Student: The target is a lipocalin family protein from Myroides.

Target sequence: MSKQEIMYSHVEDIMGGSTLACSSDDNSSTPDYKTSIQGTWKDSKTIFLDKDKKVIGEELASDNNGCGIDEREFKGDVANFKYYYKKIVGNTSECVTDEFTDKFEIKGNKISFIDEEGEIEEYEITELNKSKLVILDLEEVTESEVEGYPKGTVYIKLELVRK

Starting nanobody: QVQLVESGGGLVQAGGSLRLSCTASGYTFRINIMAWYRQAPGKERELVAAIDKDGSADYADSVKGRFTISRDNTKNTVSLQMDSLKPEDTAVYYCNAHKLRFMPPAGNSFWGQGTQVTVSS

Predicted complex (target, then binder):
């Protein structure tokens, strides 16, 4: 191996390896949904879509009859959900919190929640920044599920804001 | 998803009793509330009774003391014991379940096909 061949090899390694590695470490232009999703989010609104995924309406998130707005916490590879509802107890009512935990995985713009029984729910992340998270339900709504939705609703998105 | 199948409807004389049953199948792990609704011809669907996982029940005033809701979480079954039936109780009775999932609860309600209850005077 000549000195010139050795020099060409070192130049290729230096130029290709170090320059490209430094550029690839600056992935600010590439979404990193796993990192960006971390933290606690509150429901903000439901967005109603037609069959072509065109927005046809919005509804503010429920405060669950004054008990609170539902929350989602992402911590590592675990998602914790906190749901509020009003429970009737005899002649009175009280606010109750239900909590449950799923593992979650993100592949590209798809997020999957896996419960302890192995049930999988898959959704699409359509927007995620410092303050906003938007999740599309990939399954079409059914007529029994759409009672109370705007006429023509086929898909829904959930918009959340960082708590 | 969740499928609900009702049974136990029929014709009964006033003062009689019926027991409705509803079994949930599919992904039932996160069902937190099960309920019975009813709808008479020309009227709005109304809540009859609801029961949570802990067995805490609520009733419409018109059926309180006559109807009893119960739940078997191991069989995913909700039942409605209807005693002292009146002609005004004539309706289609629907089973309903609410499931906790990622999406908002407003879209998480599942309905059965309904079962006819007819109370003759």
């Amino acid at each position: 191996m000549s000195k010139q061949e050795i020099m060409y090899s070192h130049v290729e390694d230096i130029m290709g390896g170090s320059t490209l590695a430094c550029s690839s470490d600056d992935n600010s232009s590439t979404p990193d949904y796993k990192t960006s999703i971390q933290g606690t989010w509150k429901d903000s609104k439901t967005i109603f879509l037609d069959k072509d995924k065109k927005v046809i309406g919005e509804e503010l998130a429920s405060d669950n009859n004054g008990c609170g707005i539902d929350e989602r916490e992402f911590k590592g590879d675990v998602a914790n959900f906190k749901y509020y509802y009003k429970k009737i107890v005899g002649n009175t009512s009280e606010c109750v919190t239900d909590e449950f935990t799923d593992k979650f995985e993100i592949k590209g713009n798809k997020i999957s929640f896996i419960d302890e029984e192995g049930e999988i729910e898959e959704y699409e992340i359509t927007e995620l920044n410092k303050s906003k998270l938007v999740i599309l339900d990939l399954e079409e709504v059914t007529e029994s599920e759409v009672e109370g939705y705007p006429k023509g609703t086929v898909y829904i998105k959930l918009e959340l804001v960082r708590k | 998803q969740v499928q609900l199948v009702e049974s136990g409807g029929g014709l009964v004389q006033a003062g009689g009793s019926l027991r409705l049953s509803c079994t949930a199948s599919g992904y039932t792990f996160r069902i937190n509330i099960m309920a019975w609704y009813r709808q008479a011809p020309g009227k709005e669907r109304e809540l009859v009774a609801a029961i949570d996982k802990d067995g805490s029940a609520d009733y419409a005033d018109s059926v309180k003391g006559r109807f009893t809701i119960s739940r078997d979480n191991t069989k995913n079954t909700v039942s409605l014991q209807m005693d002292s039936l009146k002609p005004e109780d004539t309706a289609v009775y629907y089973c309903n379940a609410h499931k906790l999932r990622f999406m908002p609860p407003a879209g998480n309600s599942f309905w059965g096909q309904g079962t006819q209850v007819t109370v003759s005077s």

All effects on binding and all structures here come from computation, not experiment.

Numbering each chain sequentially, what does D58E do in the nanobody's CDR2, where Asp58 rests against the target's Ile88?

Tutor: Predicted binding stays about the same. The pose shifts and Glu58 finds no steady partner, so the Ile88 contact probably matters little. We keep the starting design.

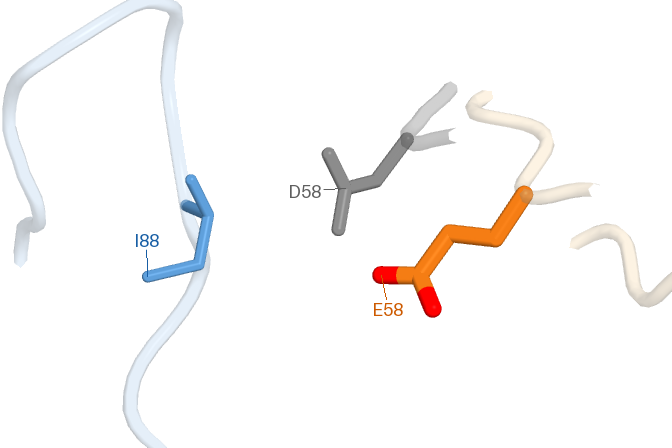
D58E beside the target's Ile88, with the old side chain gray, the new one orange and target residues blue. These views use one predicted model apiece and draw its polar contacts as dashes; the text counts only contacts that most of the models share.

Student: In CDR3, Leu100 packs against the target's Tyr83, Asp98 and Phe100. What about L100M?

Tutor: The modelled interaction hardly changes, so leucine stays. Methionine, also hydrophobic, covers the same residues.

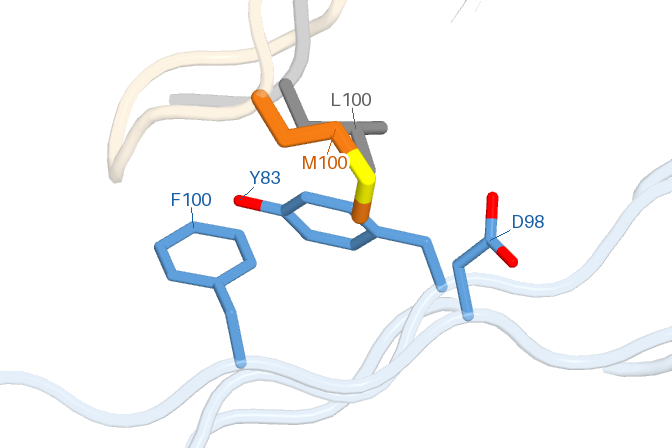
L100M with the target's Tyr83, Asp98 and Phe100.

Student: In CDR1, Phe29 lies against the target's Glu116 and Glu117, while Arg30 touches its Phe100 and forms a salt bridge with its Asp102. What do F29I and R30Y do?

Tutor: This variant is predicted to bind more weakly and is dropped. No reliable pose emerges. Losing a positive charge beside acidic residues may hurt, but either mutation could be responsible.

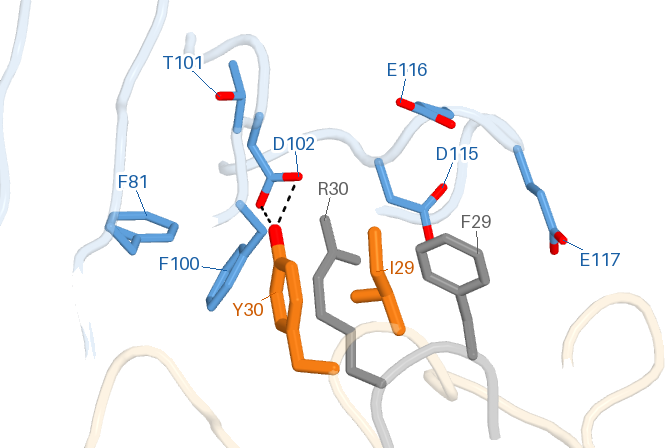
F29I and R30Y near the target's Phe100, Asp102, Glu116 and Glu117.

Student: And F29S with D58N, replacing the ring beside those glutamates and the aspartate on the target's Ile88?

Tutor: The modelled interaction gets stronger, making this the best design so far. In a shifted pose, Ser29 hydrogen-bonds to the target's Glu116 and Glu117, and Asn58 only grazes Ile88. The binder's Arg101 also gains a salt bridge to Glu121. A hydroxyl plausibly suits this acidic loop better than a phenyl ring, though removing Asp58's charge may contribute.

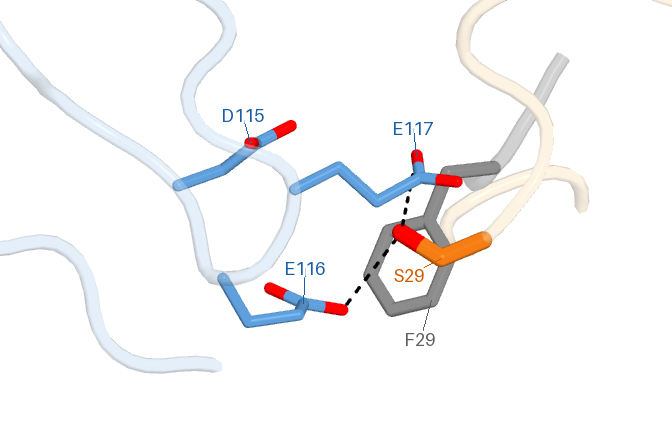
F29S beside the target's Asp115, Glu116 and Glu117.

Student: In CDR3, the binder's Phe102 sits among the target's Arg72, Phe81, Phe113, Tyr123, Ile135 and Leu158, and Ala106 touches the target's Tyr149. What follows from F102H and A106R?

Tutor: Tighter binding is predicted, and both carry forward. His102 still packs on the target's Phe81 and Phe113 but adds hydrogen bonds to its Asp102 and Glu121. Arg106 pairs with the target's Asp70 and lies against Tyr83. The pose moves, and the binder's Arg30 gains salt bridges to Asp115, Glu119 and Glu121. Histidine seems suited to a site both aromatic and acidic, but neither mutation can be credited alone.

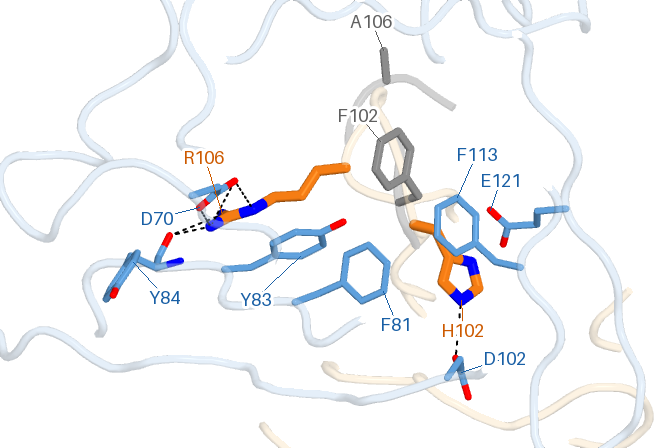
F102H and A106R with the target's Asp70, Phe81, Tyr83, Asp102, Phe113 and Glu121.

Student: In CDR2, Asp52 forms a salt bridge with the target's Lys87, and Ser56 hydrogen-bonds to it. How do D52W and S56K fare?

Tutor: Predicted binding is essentially level, so neither is kept. Trp52 packs against Lys87, and Lys56 pairs with the target's Glu94. The new contacts may simply offset the lost ones.

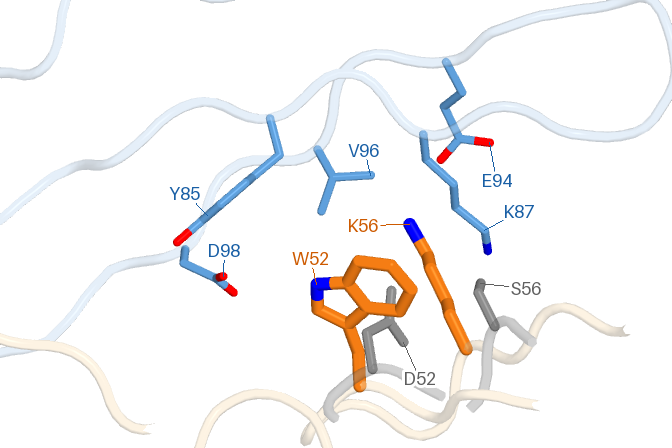
D52W and S56K near the target's Lys87 and Glu94.

Student: What about S56I with M103R? Ser56 holds the target's Lys87, and CDR3's Met103 nestles among its Arg72, Phe113, Tyr123 and Ile135.

Tutor: The modelled interaction gets weaker, so we keep the best design so far. Ile56 just brushes the target's Val89, while Arg103 reaches its Asp137, Glu139 and Glu145. The pose shifts, and the binder's Arg30 trades its bridges to Asp115, Glu119 and Glu121 for one to Glu116. The new charge pairs apparently cannot repay the lost packing and polar contacts.

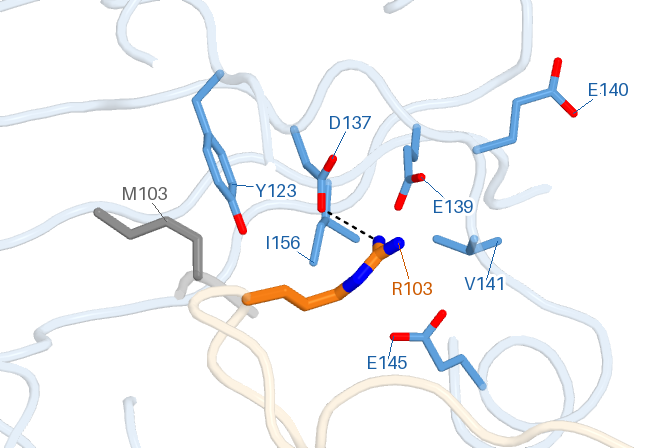
M103R with the target's Tyr123, Asp137, Glu139, Glu145 and Ile156.

Student: CDR1's Tyr27 lies against the target's Glu117 and Glu119, and Arg106 contacts its Asp70, Tyr83 and Tyr84. What happens with Y27A and R106F?

Tutor: The variant is predicted to bind much more weakly and is set aside. Ala27 retains only Glu119, and Phe106 settles on the target's Tyr149 and Ile156. The binder's Thr28 and Ser29 lose backbone hydrogen bonds to Glu117, so the tyrosine may help seat CDR1, though the phenylalanine could share the blame.

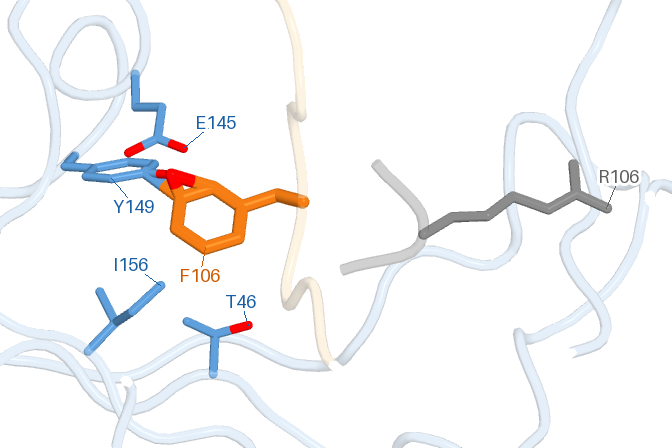
R106F near the target's Tyr149 and Ile156, with the old binder laid onto the new pose.

Student: Suppose we make Y27F and R30P, changing that tyrosine and the arginine that bridges the target's Asp102, Asp115, Glu119 and Glu121?

Tutor: Predicted binding is far weaker, with no dependable pose, and both are discarded. Proline removes the charge and constrains the backbone, which probably matters more than Tyr27's hydroxyl, although this trial cannot separate them.

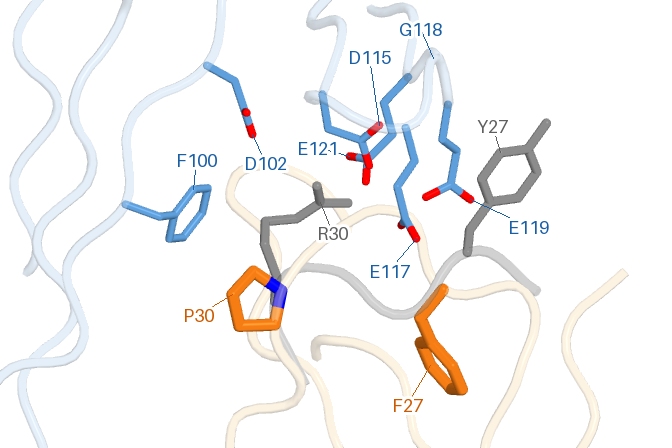
Y27F and R30P laid onto the earlier design's pose, near the target's Asp102, Asp115, Glu117, Glu119 and Glu121.

Student: CDR1's Thr28 hydrogen-bonds to the target's Glu117, and Leu100 still covers its Tyr83, Asp98 and Phe100. What of T28D with L100I?

Tutor: The modelled interaction gets much weaker, so neither stays. Asp28 lands near the target's Asp115, the pose shifts, and the binder's Ser29 loses its hydrogen bonds to Glu117. Ile100 keeps the aromatic contacts but misses Asp98. Repulsion between like charges is a likely cause, and isoleucine's branched shape may add to it.

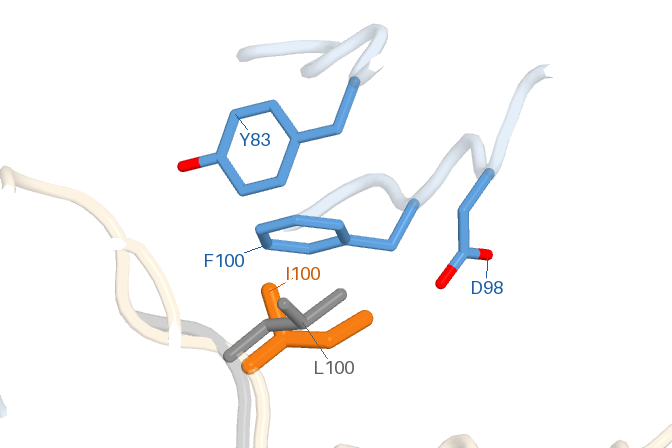
L100I with the target's Tyr83, Asp98 and Phe100.

Student: And L100F with R106Q, replacing that leucine and the arginine paired with the target's Asp70?

Tutor: There is little predicted difference, and the best design so far stands. The binder's Phe100 touches the same residues as leucine, while Gln106 rests on the target's Glu145 and Tyr149. Unless the mutations offset each other, the Asp70 salt bridge looks dispensable.

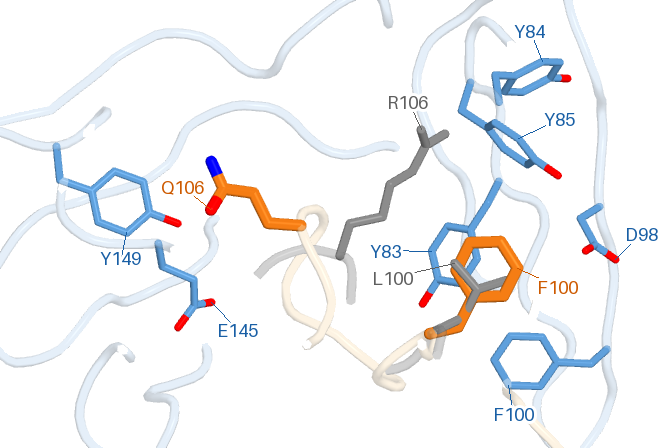
L100F and R106Q with the target's Tyr83, Asp98, Phe100, Glu145 and Tyr149.

Student: Arg30 faces the target's acidic cluster, and CDR3's Lys99 also pairs with Glu119 there. What do R30H and K99Y give?

Tutor: Much weaker binding is predicted, so both are dropped. His30 keeps the target's Phe100 and hydrogen-bonds to its Asp102, while Tyr99 scarcely reaches Glu121. Histidine is shorter than arginine and usually neutral, so the loss of salt bridges from both positions probably explains this.

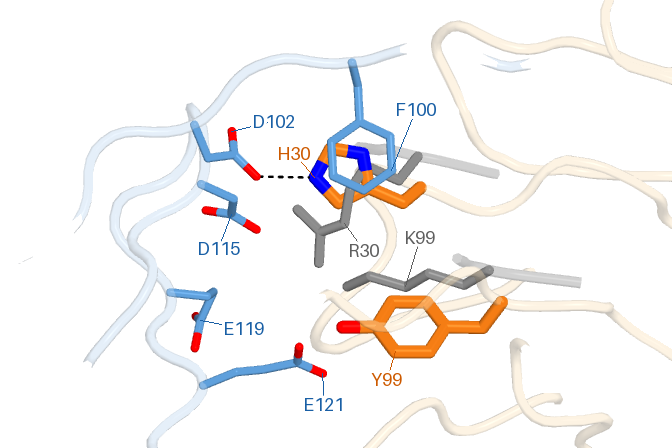
R30H and K99Y near the target's Phe100, Asp102, Asp115, Glu119 and Glu121.

Student: What about D52G and K99N, at the residues that pair with the target's Lys87 and Glu119, respectively?

Tutor: The modelled interaction weakens sharply, no trustworthy pose is found, and we keep neither. Asp52 was replaced earlier at no net cost, which points toward Lys99, although glycine could also loosen CDR2.

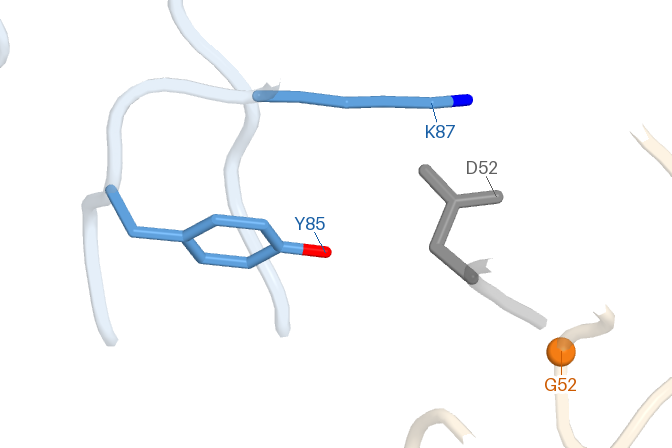
D52G near the target's Tyr85 and Lys87.

Student: How about R30A with R106F, exchanging the arginines at the target's acidic cluster and at its Asp70?

Tutor: This variant is expected to bind far more weakly and is also dropped. It has no convincing pose. Every variant lacking Arg30 has fared worse, which suggests it anchors CDR1, but each carried another mutation, and Phe106 has appeared in a weakened design before.

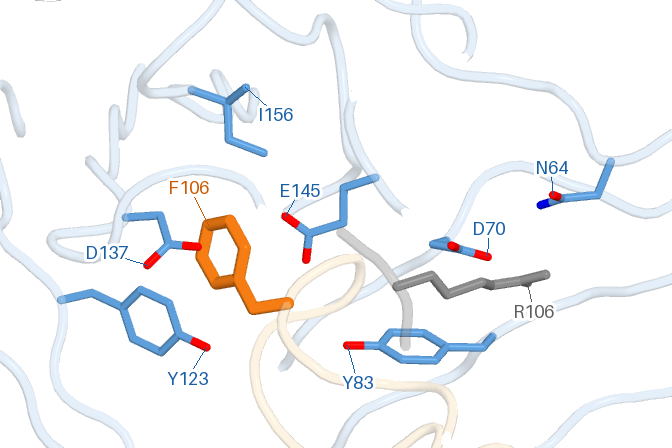
R106F laid onto the earlier design's pose, near the target's Asp70 and Tyr83.

Student: CDR3's Pro104 packs against the target's Leu158. What does P104N do?

Tutor: It is predicted to bind more tightly and becomes the best design so far. Asn104 hydrogen-bonds to the target's Asp137 and packs on Ile156. The binder's Arg101 gains contact with Glu139, though Arg30 lets go of the target's Asp102. This mutation acts alone, and probably helps because asparagine can donate hydrogen bonds, which proline cannot.

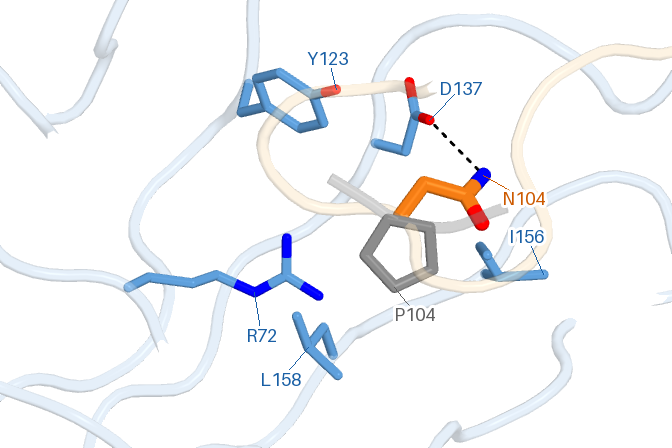
P104N with the target's Asp137, Ile156 and Leu158.

Student: Asn58 only skims the target's Ile88, and Arg106 now pairs with its Glu59 and touches Tyr149. What about N58Q and R106Q?

Tutor: The modelled strength is about unchanged, so neither is adopted. Gln58 has no stable contact, and Gln106 keeps Tyr149 without the salt bridge. Again, the charge at 106 seems optional.

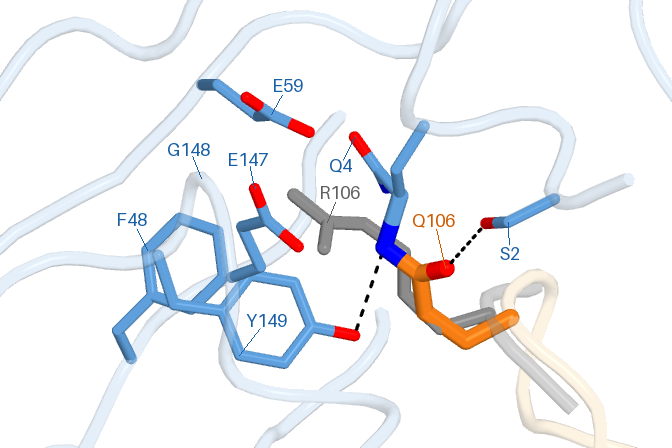
R106Q near the target's Glu59 and Tyr149.

Student: Which design is best overall?

Tutor: The one carrying F29S, D58N, F102H, P104N and A106R. It is predicted to bind far more tightly than the starting nanobody, with a confidently modelled interface.

Final sequence: QVQLVESGGGLVQAGGSLRLSCTASGYTSRINIMAWYRQAPGKERELVAAIDKDGSANYADSVKGRFTISRDNTKNTVSLQMDSLKPEDTAVYYCNAHKLRHMNPRGNSFWGQGTQVTVSS

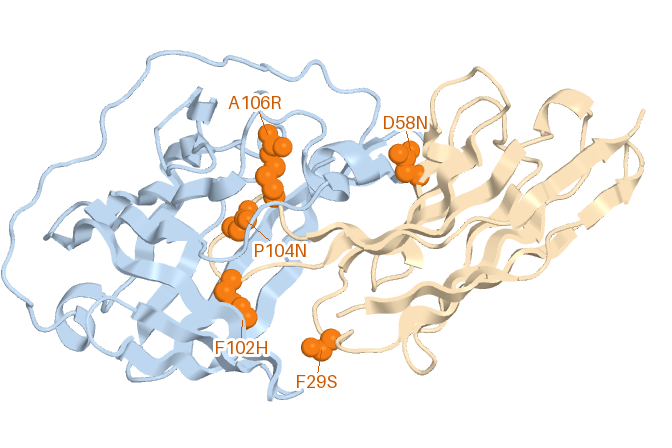
The whole final complex, with the target pale blue, the binder pale orange and side chains that differ from the start as orange spheres.

Student: So what does this target want from a binder?

Tutor: The predictions favor positive charges and hydrogen-bond donors facing its acidic patches, with hydrophobic packing alongside. The binder's Arg30 and Lys99 meet the cluster of Asp115, Glu119 and Glu121, while Tyr27, Thr28 and a small polar Ser29 hold the loop around Glu117.

In CDR3, they favor leucine, methionine or phenylalanine at 100 against the target's Tyr83 and Phe100, and a polar ring at 102 between its aromatics and acids. Hydrophobic Met103 suits the target's Phe113, Tyr123 and Ile135, while Arg101 and Asn104 engage its Asp137. Position 106 accepts arginine or glutamine, and CDR2 appears fairly tolerant.

They argue against removing the charges at 30 and 99, or placing an acid at 28, alanine at 27, arginine at 103 or phenylalanine at 106, though all these warnings come from paired mutations.